The target is a bacterial TfoX N-terminal domain-containing protein.

Target sequence: MTSDERYAELVKAYLIQPGVSQEGRGFGASSLRVGGRIFAMLSSSGQFVVKLPGRRVKELIASGDGDRFDPRGGRPLKEWLALRDSSSQDWDALTREALEFVRSNSS

Starting nanobody, the first template: QVQLQESGGGLVEAGGSLRLSCLGSGLLSSYNQAGWFRQAPGKEREFVASIRWITGSTNYADSVKGRFTISRDNAKNTVYLQMSSLKPEDTAVYYCAGRSYSGGAVWGQGTQVTVSS

Predicted complex (target, then binder):
Amino acid sequence: MTSDERYAELVKAYLIQPGVSQEGRGFGASSLRVGGRIFAMLSSSGQFVVKLPGRRVKELIASGDGDRFDPRGGRPLKEWLALRDSSSQDWDALTREALEFVRSNSS
Amino acid sequence: QVQLQESGGGLVEAGGSLRLSCLGSGLLSSYNQAGWFRQAPGKEREFVASIRWITGSTNYADSVKGRFTISRDNAKNTVYLQMSSLKPEDTAVYYCAGRSYSGGAVWGQGTQVTVSS
């Protein structure tokens, strides 16, 4: 199963959740949003990217599961994890963590 | 890899209507979005309309809002662009595009639309 196919399954599963959308203008927005804020996406290189607390990102880096997301090759983002292709992490579990994190910060 | 084939272009008088079709060789429903772009001579290719396959949610360039309608038919693996109230400014080669979830794009070869005054 390709990264695109895996992510498409997440999109189908999460669009039924309250407040979750793929809102965006133009021809390109593929990120999942809750309350207008992104919590998961697929990068241009096909990496699965999720928004997580900085402590959780550090843990996943230390275990060899990912790197900080660096979309422009400049400043890596502290609360964004890009999952390595070699990782055995469950994408659905990470997506649930990300959704909860972003929802809790919207208050 | 999906291949895209546009049809329905042609010559039409100002105020007229045309329907463009875009048939995919593989399932377009595996793509995040499908859309239409256009390019007039000497100009950059510009966005016209898009549709999300899962939700059916649409987006339009300001220049075509209210005149053009994008739709999809999963059973026919086809995306349509219904164009009405056509203006000479709409004259262009119209391209169908598919956008994957990772952002990669596939393009059709284009179909000419010419709107005479």
């Amino acid at each position: 199963m390709t990264s695109d196919e895996r992510y498409a399954e997440l999109v189908k599963a999460y669009l039924i959740q309250p407040g979750v959308s793929q809102e965006g203008r133009g021809f390109g927005a593929s990120s999942l949003r809750v309350g207008g804020r992104i919590f998961a996406m697929l990068s241009s290189s096909g990496q699965f990217v999720v928004k997580l607390p900085g402590r959780r990102v550090k843990e996943l880096i230390a275990s060899g599961d990912g790197d900080r997301f660096d979309p422009r090759g400049g400043r890596p983002l502290k609360e964004w994890l890009a999952l390595r292709d070699s990782s055995s992490q469950d994408w659905d579990a990470l997506t649930r963590e990300a959704l909860e994190f972003v929802r809790s910060n919207s208050s | 890899q999906v291949q895209l084939q546009e049809s329905g272009g042609g010559l039409v008088e100002a105020g007229g209507s045309l329907r463009l079709s875009c048939l995919g060789s593989g399932l377009l429903s595996s793509y995040n979005q499908a859309g239409w772009f256009r390019q007039a001579p000497g100009k950059e290719r510009e966005f016209v309309a898009s549709i999300r396959w899962i939700t059916g949610s649409t987006n339009y360039a300001d220049s075509v809002k209210g005149r053009f309608t994008i739709s999809r038919d999963n059973a026919k693996n086809t995306v349509y662009l219904q164009m009405s109230s056509l203006k000479p400014e709409d004259t262009a080669v119209y391209y169908c595009a598919g956008r994957s979830y990772s952002g990669g794009a596939v393009w059709g070869q284009g179909t000419q639309v010419t709107v005479s005054s």

Nothing here has been tested at the bench: the structures, and every effect on binding, are computed by a model.

Problem 1. The substitution is glutamine 33 to tryptophan, in CDR1 of the binder (residues are counted straight along each chain). In the template, the Gln33 side chain hydrogen-bonds to the backbone of the target's Gly26 and Gly28 and lies against its Phe27. What does a large aromatic ring do here?

Solution. The variant is a poorer predicted binder, and the template stays. The model does not settle on a placement for Trp33, so its contacts are unknown. A likely reason is size and polarity: tryptophan is much bulkier than glutamine and cannot copy its pair of hydrogen bonds.

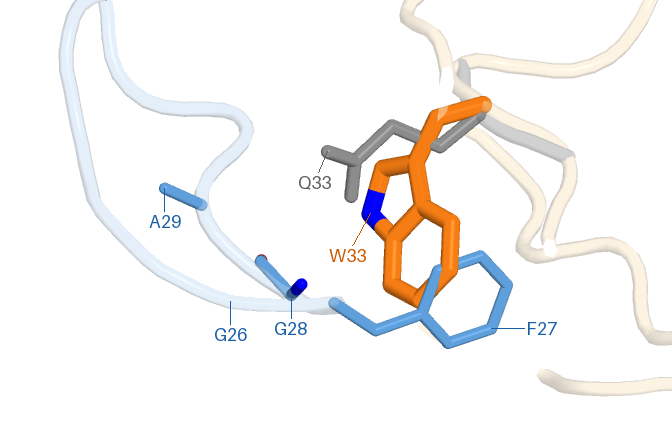
Glutamine 33 to tryptophan, with the old side chain in gray, the new one in orange and the target's Gly26, Phe27, Gly28 and Ala29 in blue. Dashes in these pictures mark polar contacts in a single prediction; the text follows the consensus of the predictions, so the two can differ.

Problem 2. Three substitutions arrive together: asparagine 32 to glycine in CDR1, and alanine 97 to leucine and serine 102 to glutamine in CDR3. Asn32 hydrogen-bonds through its side chain to the target's Gln22 and the backbone of Ala29, and touches Ser30. Ala97 sits against Phe27. Ser102 bonds to Asp4 through both backbone and side chain, and rests on Leu42. Does the trio help?

Solution. Computed binding goes down, so the template is unchanged. None of the three new residues gets a reliable placement. Glycine has no side chain with which to replace Asn32's hydrogen bonds, which probably contributes, but the step cannot divide the blame.

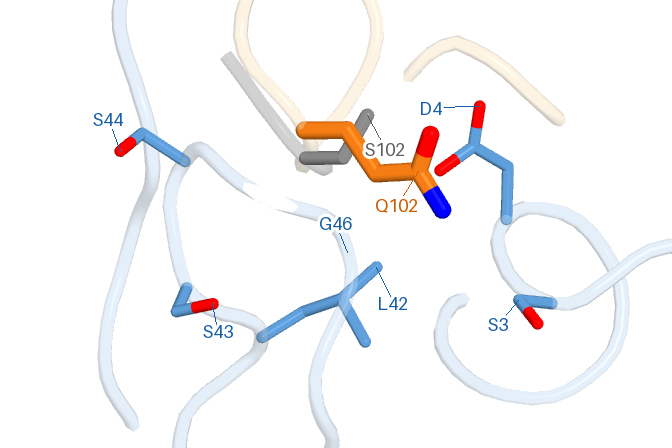
Serine 102 to glutamine, near the target's Asp4 and Leu42.

Problem 3. Now asparagine 32 becomes valine and glycine 35 becomes alanine, both in CDR1, while isoleucine 54 becomes leucine in CDR2. Asn32 has the contacts just described, Gly35 only grazes the target's Phe27, and Ile54 lies against Val11 and Lys12. How does the combination fare?

Solution. Again the result is a poorer predicted binder, and the template is kept. The model is unsure where all three new side chains go. Valine is nonpolar and cannot make the hydrogen bonds of asparagine, a plausible part of the loss. Whether the other two matter is left open.

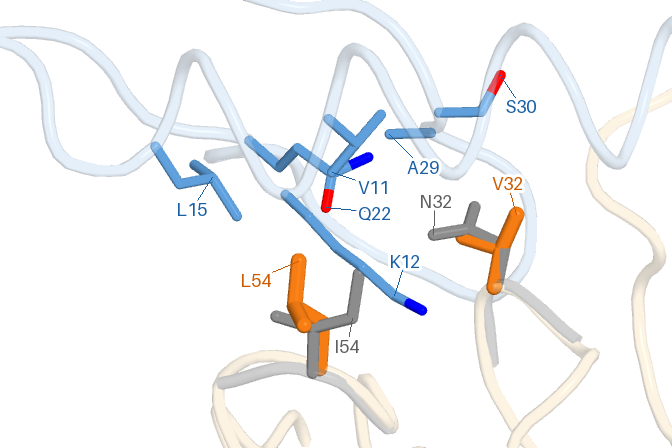
Asparagine 32 to valine and isoleucine 54 to leucine, with the target's Val11, Lys12, Gln22 and Ala29 among the residues drawn.

Problem 4. Three CDR3 substitutions come next: glycine 98 to methionine, serine 100 to aspartate and tyrosine 101 to isoleucine. Gly98 is at the edge of contact with the target's Phe27. Ser100 hydrogen-bonds to Asp4. Tyr101 bonds through its backbone to Asp4 and Ser30, and its side chain covers Tyr7, Ala8, Val11 and Ser30. What follows?

Solution. Computed binding falls, and the template does not move. No trustworthy placement emerges for the new residues. One likely factor is charge, since Asp100 would bring a second negative group close to the target's Asp4. The smaller, non-aromatic Ile101 may also cost contact; the step cannot separate them.

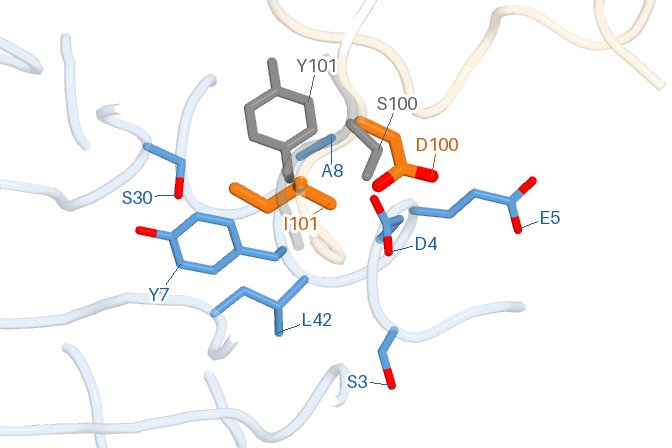
Tyrosine 101 to isoleucine and serine 100 to aspartate, near the target's Asp4, Tyr7 and Ala8.

Problem 5. A single substitution, serine 30 to tyrosine, falls in CDR1. In the template, Ser30 of the binder has no lasting contact with the target. Can a large side chain find something to touch?

Solution. Yes: the variant is a better predicted binder and becomes the new template. Tyr30 now rests against the target's Glu5. The likely reason is reach, as the bigger aromatic side chain adds contact where serine made none.

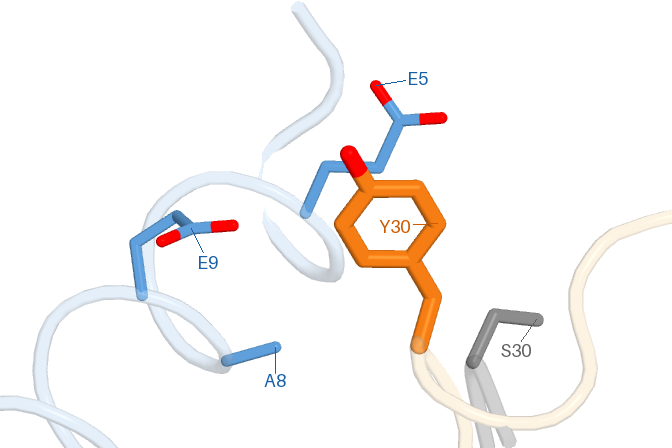
Serine 30 to tyrosine, near the target's Glu5, Ala8 and Glu9.

Problem 6. Starting from the template with Tyr30, three substitutions are combined: alanine 34 to valine in CDR1, isoleucine 54 to tyrosine in CDR2 and serine 100 to tryptophan in CDR3. Ala34 just reaches the target's Phe27, Ile54 covers Val11, Lys12 and Leu15, and Ser100 is only in slight contact with Asp4. Up or down?

Solution. Computed binding goes up, and all three are carried forward. Trp100 now lies against Asp4, and Tyr54 keeps Lys12 and Leu15 but not Val11. Val34 still only brushes Phe27. Nearby, the binder's Thr55 gains contact with Leu15 and Tyr101 with Leu42. Larger side chains offering more surface is a fair guess at the cause, but the gain belongs to the group.

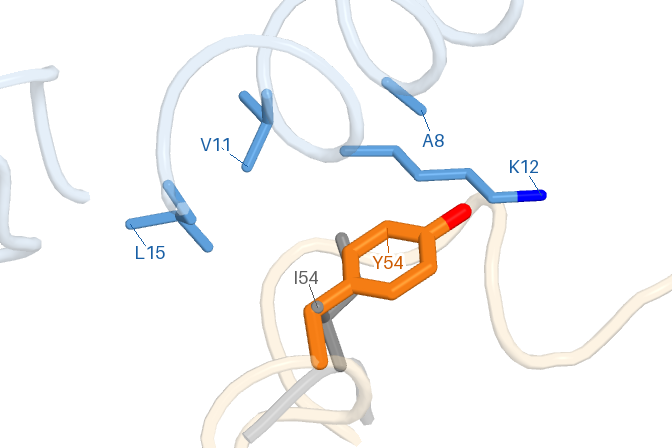
Isoleucine 54 to tyrosine, near the target's Val11, Lys12 and Leu15.

Problem 7. This step returns two positions to serine, tyrosine 30 in CDR1 and tryptophan 100 in CDR3, and adds alanine 105 to leucine, late in CDR3. Tyr30 touches the target's Glu5 and Glu9, Trp100 lies on Asp4, and Ala105 has no lasting contact. Are the large aromatics needed?

Solution. The variant is a much poorer predicted binder, so the template stands. Ser30 touches nothing steadily, and Ser100 exchanges Trp100's contact for a hydrogen bond to Asp4. Leu105 does reach Phe27, and Arg52 of the binder bonds to the backbone of Gln22, but Tyr101 loses Leu42. Losing aromatic surface probably hurts, though the share of each substitution is unknown.

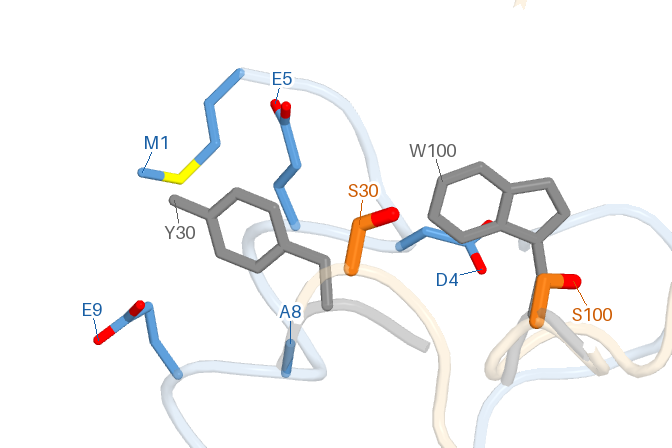
Tyrosine 30 to serine and tryptophan 100 to serine, near the target's Asp4, Glu5 and Glu9.

Problem 8. Glutamine 33 becomes methionine in CDR1, while arginine 99 becomes tyrosine and tyrosine 101 becomes histidine in CDR3. Gln33 bonds to the backbone of the target's Gly26 and Gly28 and touches Phe27. Arg99 bonds to the backbone of Phe27 and lies against it. Tyr101 covers Tyr7, Ala8, Val11 and Leu42, with a backbone bond to Asp4. What does the model make of this trio?

Solution. Computed binding drops sharply, and the template is retained. The whole binder shifts on the target. Met33 and Tyr99 have no steady contact, while His101 keeps Asp4, Tyr7 and Ala8, adds Ser30 and Gln22, and gives up Val11 and Leu42. Nonpolar methionine cannot replace glutamine's hydrogen bonds, one likely factor among several.

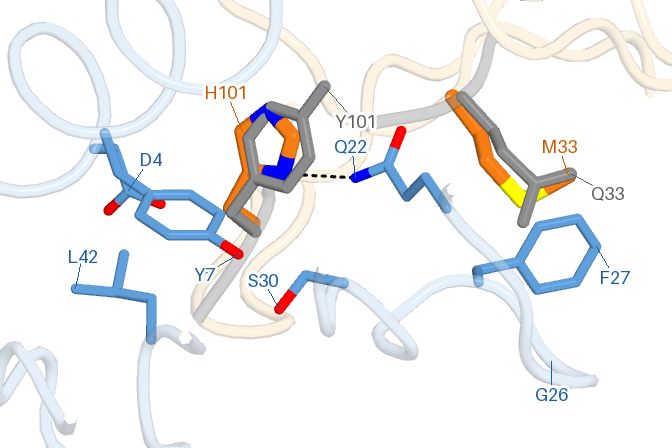
Tyrosine 101 to histidine and glutamine 33 to methionine, with the target's Asp4, Tyr7, Gln22 and Phe27 among the residues drawn.

Problem 9. Asparagine 59 becomes aspartate in CDR2, and in CDR3 arginine 99 becomes asparagine and serine 102 becomes glycine. Asn59 skims the target's Gly24, Arg25 and Gly26. Arg99 holds Phe27 as before, and Ser102 bonds twice to Asp4 and rests on Leu42. What is the effect?

Solution. This is a far poorer predicted binder, and the template remains. The new residues have no dependable placement. Gly102 lacks the side chain that bonded to Asp4, and Asn99 is shorter than arginine and uncharged. Either could plausibly contribute, but neither is isolated.

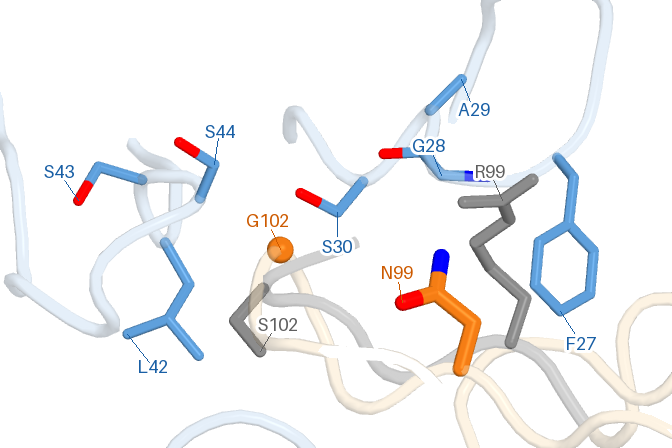
Serine 102 to glycine and arginine 99 to asparagine, with the target's Phe27, Gly28 and Leu42 among the residues drawn.

Problem 10. One CDR2 substitution is made: arginine 52 to asparagine. Arg52 lies against the target's Gln22. Does the long, charged side chain earn its place?

Solution. Computed binding is about level, and the template is not replaced. Asn52 scarcely meets Gln22. Gln33 loses its two backbone hydrogen bonds and Ser50 its contact with Phe27, but Ser50 now bonds to the backbone of Gly26, Asn59 touches Gly26 and Arg99 touches Gly28. These gains may offset the losses.

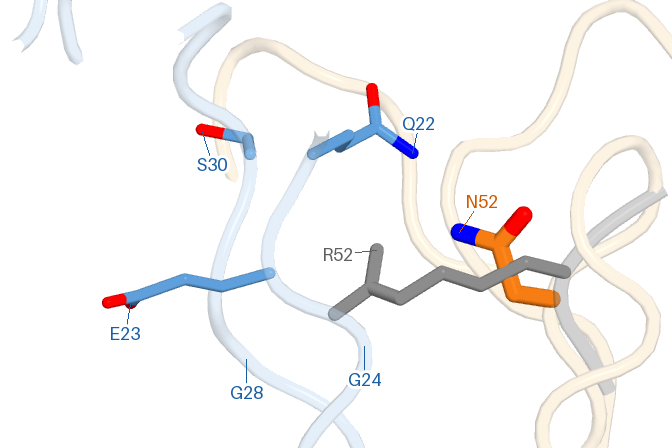
Arginine 52 to asparagine, near the target's Gln22, Glu23 and Gly24.

Problem 11. In CDR3, glycine 98 becomes leucine, this time alone. Gly98 makes only marginal contact with the target's Phe27. Is there room for a larger nonpolar side chain?

Solution. Predicted binding is much poorer, and the template holds. Yet Leu98 is just as marginal against Phe27, and the only listed loss is Tyr30's contact with Glu9. The contacts do not explain so large a fall. Leucine's added bulk may disturb the loop, but that is a guess.

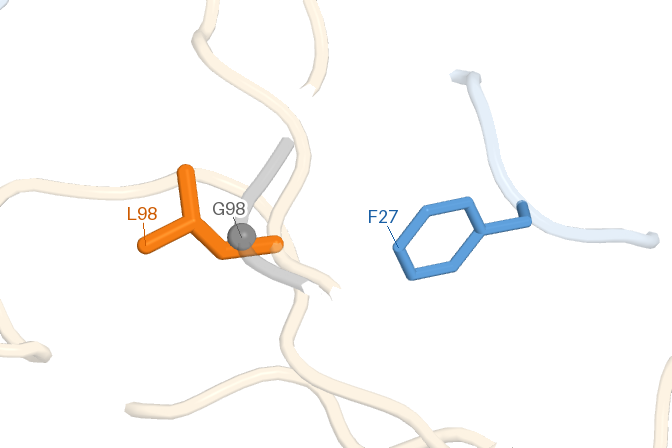
Glycine 98 to leucine, near the target's Phe27.

Problem 12. Threonine 55 in CDR2 becomes glycine. Thr55 rests against the target's Leu15, so the substitution removes a side chain that is in contact. What is the cost?

Solution. There is none: the variant is a better predicted binder and becomes the template. Gly55 hardly meets Leu15, Tyr30 loses Glu9 and Asn32 loses its bond to Gln22. In exchange, the backbone of the neighboring Tyr54 hydrogen-bonds to Gln22. Perhaps the absence of a side chain at 55 gives this stretch room to come closer.

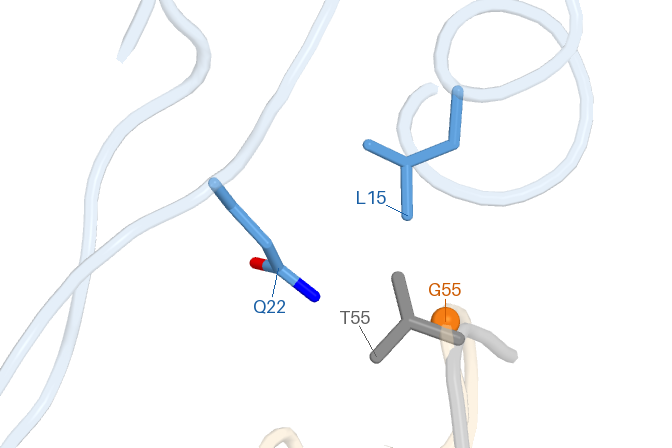
Threonine 55 to glycine, near the target's Leu15 and Gln22.

Problem 13. Glycine 103 in CDR3 becomes asparagine. Gly103 lies at the margin of contact with the target's Ala29. Can a polar side chain do more?

Solution. Computed binding goes down by a large margin, and the template is kept. Asn103 merely grazes Ser44. Asn32 and Arg52 each gain a hydrogen bond to the backbone of Ala29, and Tyr101 touches Ser30, while Arg52's bond to Ser30 and Tyr54's backbone bond to Gln22 disappear. This mixed exchange does not account for the size of the drop.

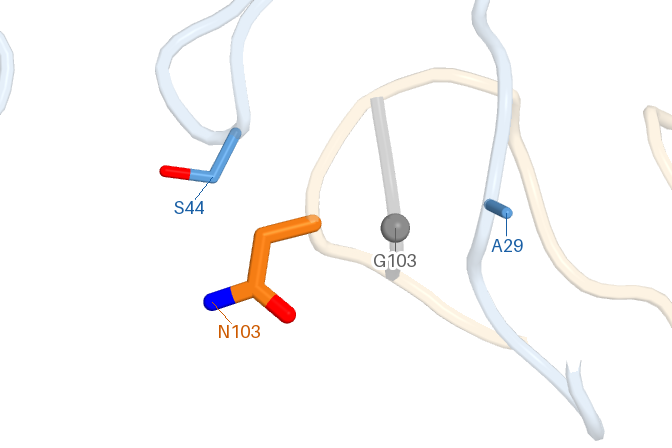
Glycine 103 to asparagine, near the target's Ala29 and Ser44.

Problem 14. Alanine 97 in CDR3 becomes glutamate. Ala97 sits against the target's Phe27, a nonpolar neighbor. What does a negative charge do there?

Solution. Very little: predicted binding is roughly unchanged, and the template stays. Glu97 has no lasting contact, and Gln33 loses Gly26, Phe27 and Gly28. Tyr30 regains Glu9 and Tyr101 gains Ser30, which may compensate.

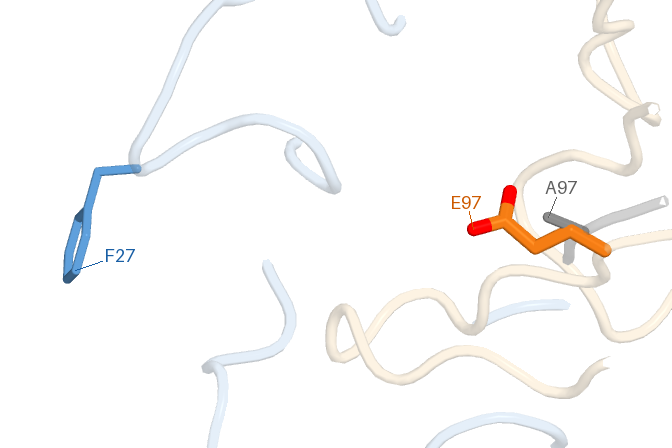
Alanine 97 to glutamate, near the target's Phe27.

Problem 15. Tyrosine 101 in CDR3 becomes glycine, with nothing else altered. Tyr101 covers the target's Tyr7, Ala8, Val11 and Leu42 and bonds to Asp4 through its backbone. How much rests on this side chain?

Solution. A great deal, by the model's account: this is a far poorer predicted binder, and the template is unchanged. Gly101 has no clear placement. The natural inference is that removing a large aromatic side chain strips away much of the contact surface.

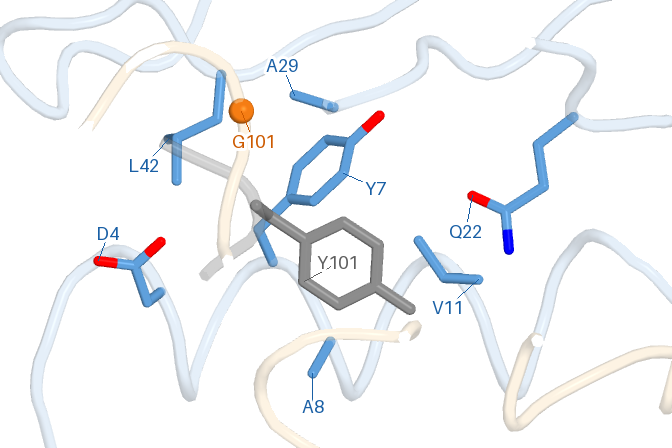
Tyrosine 101 to glycine, with the target's Asp4, Tyr7, Ala8, Val11 and Leu42 among the residues drawn.

Problem 16. Serine 50 becomes glycine and tyrosine 54 becomes tryptophan in CDR2, and arginine 99 becomes glutamate in CDR3. Ser50 and Arg99 both touch the target's Phe27, and Arg99 also bonds to its backbone. Tyr54 lies on Val11 and Lys12, with a backbone bond to Gln22. Is this an improvement?

Solution. No, computed binding goes down, and the template survives. Trp54 keeps Val11 and Lys12 without the backbone bond, while Gly50 and Glu99 have no steady contact. Asn32 bonds to Gln22 and Arg52 to the backbone of Gly24, but Gln33 loses Gly28. Weaker contact with Phe27 is a likely cause, not assignable to one substitution.

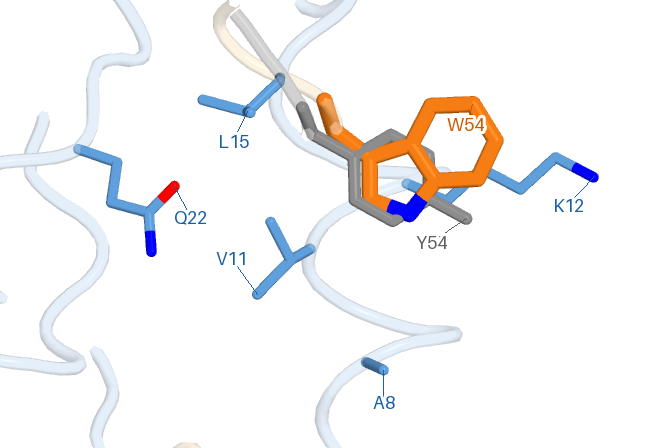
Tyrosine 54 to tryptophan, near the target's Val11, Lys12 and Gln22.

The last template, carrying Tyr30, Val34, Tyr54, Gly55 and Trp100, is the best design overall and a far better predicted binder than the start.

Final design: QVQLQESGGGLVEAGGSLRLSCLGSGLLSYYNQVGWFRQAPGKEREFVASIRWYGGSTNYADSVKGRFTISRDNAKNTVYLQMSSLKPEDTAVYYCAGRWYSGGAVWGQGTQVTVSS

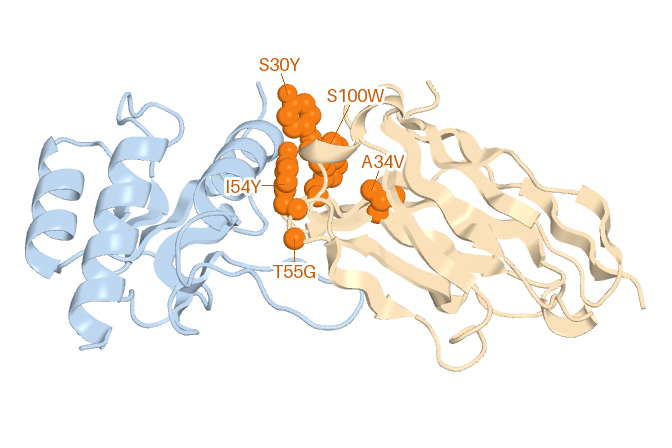
The whole final complex, with the target in pale blue, the binder in pale orange and the side chains that differ from the start as orange spheres.

What does this target want from a binder? The predictions favor a large aromatic at 101, where tyrosine covers Tyr7, Ala8, Val11 and Leu42; glycine alone there is very costly. They favor tyrosine at 30, reaching Glu5. Tyrosine at 54 and tryptophan at 100 belong to a favorable group, so their separate worth is unproven.

Around the target's Phe27, they favor keeping glutamine at 33 and arginine at 99. Tryptophan at 33 is unfavorable by itself, but Gln33's hydrogen bonds also vanish in two steps that change little, so those bonds may not be the whole story. Every replacement of Arg99, and likewise of Asn32 and Ser102, came in a losing group, which makes keeping them prudent rather than proven.

Glycine suits 55, and it is best left at 98 and 103, where a larger side chain is very costly for reasons the contacts do not show. Positions 52 and 97 are more forgiving: asparagine and glutamate, respectively, make little difference. Above all, avoid trimming Tyr101, and be wary of adding negative charge beside Asp4.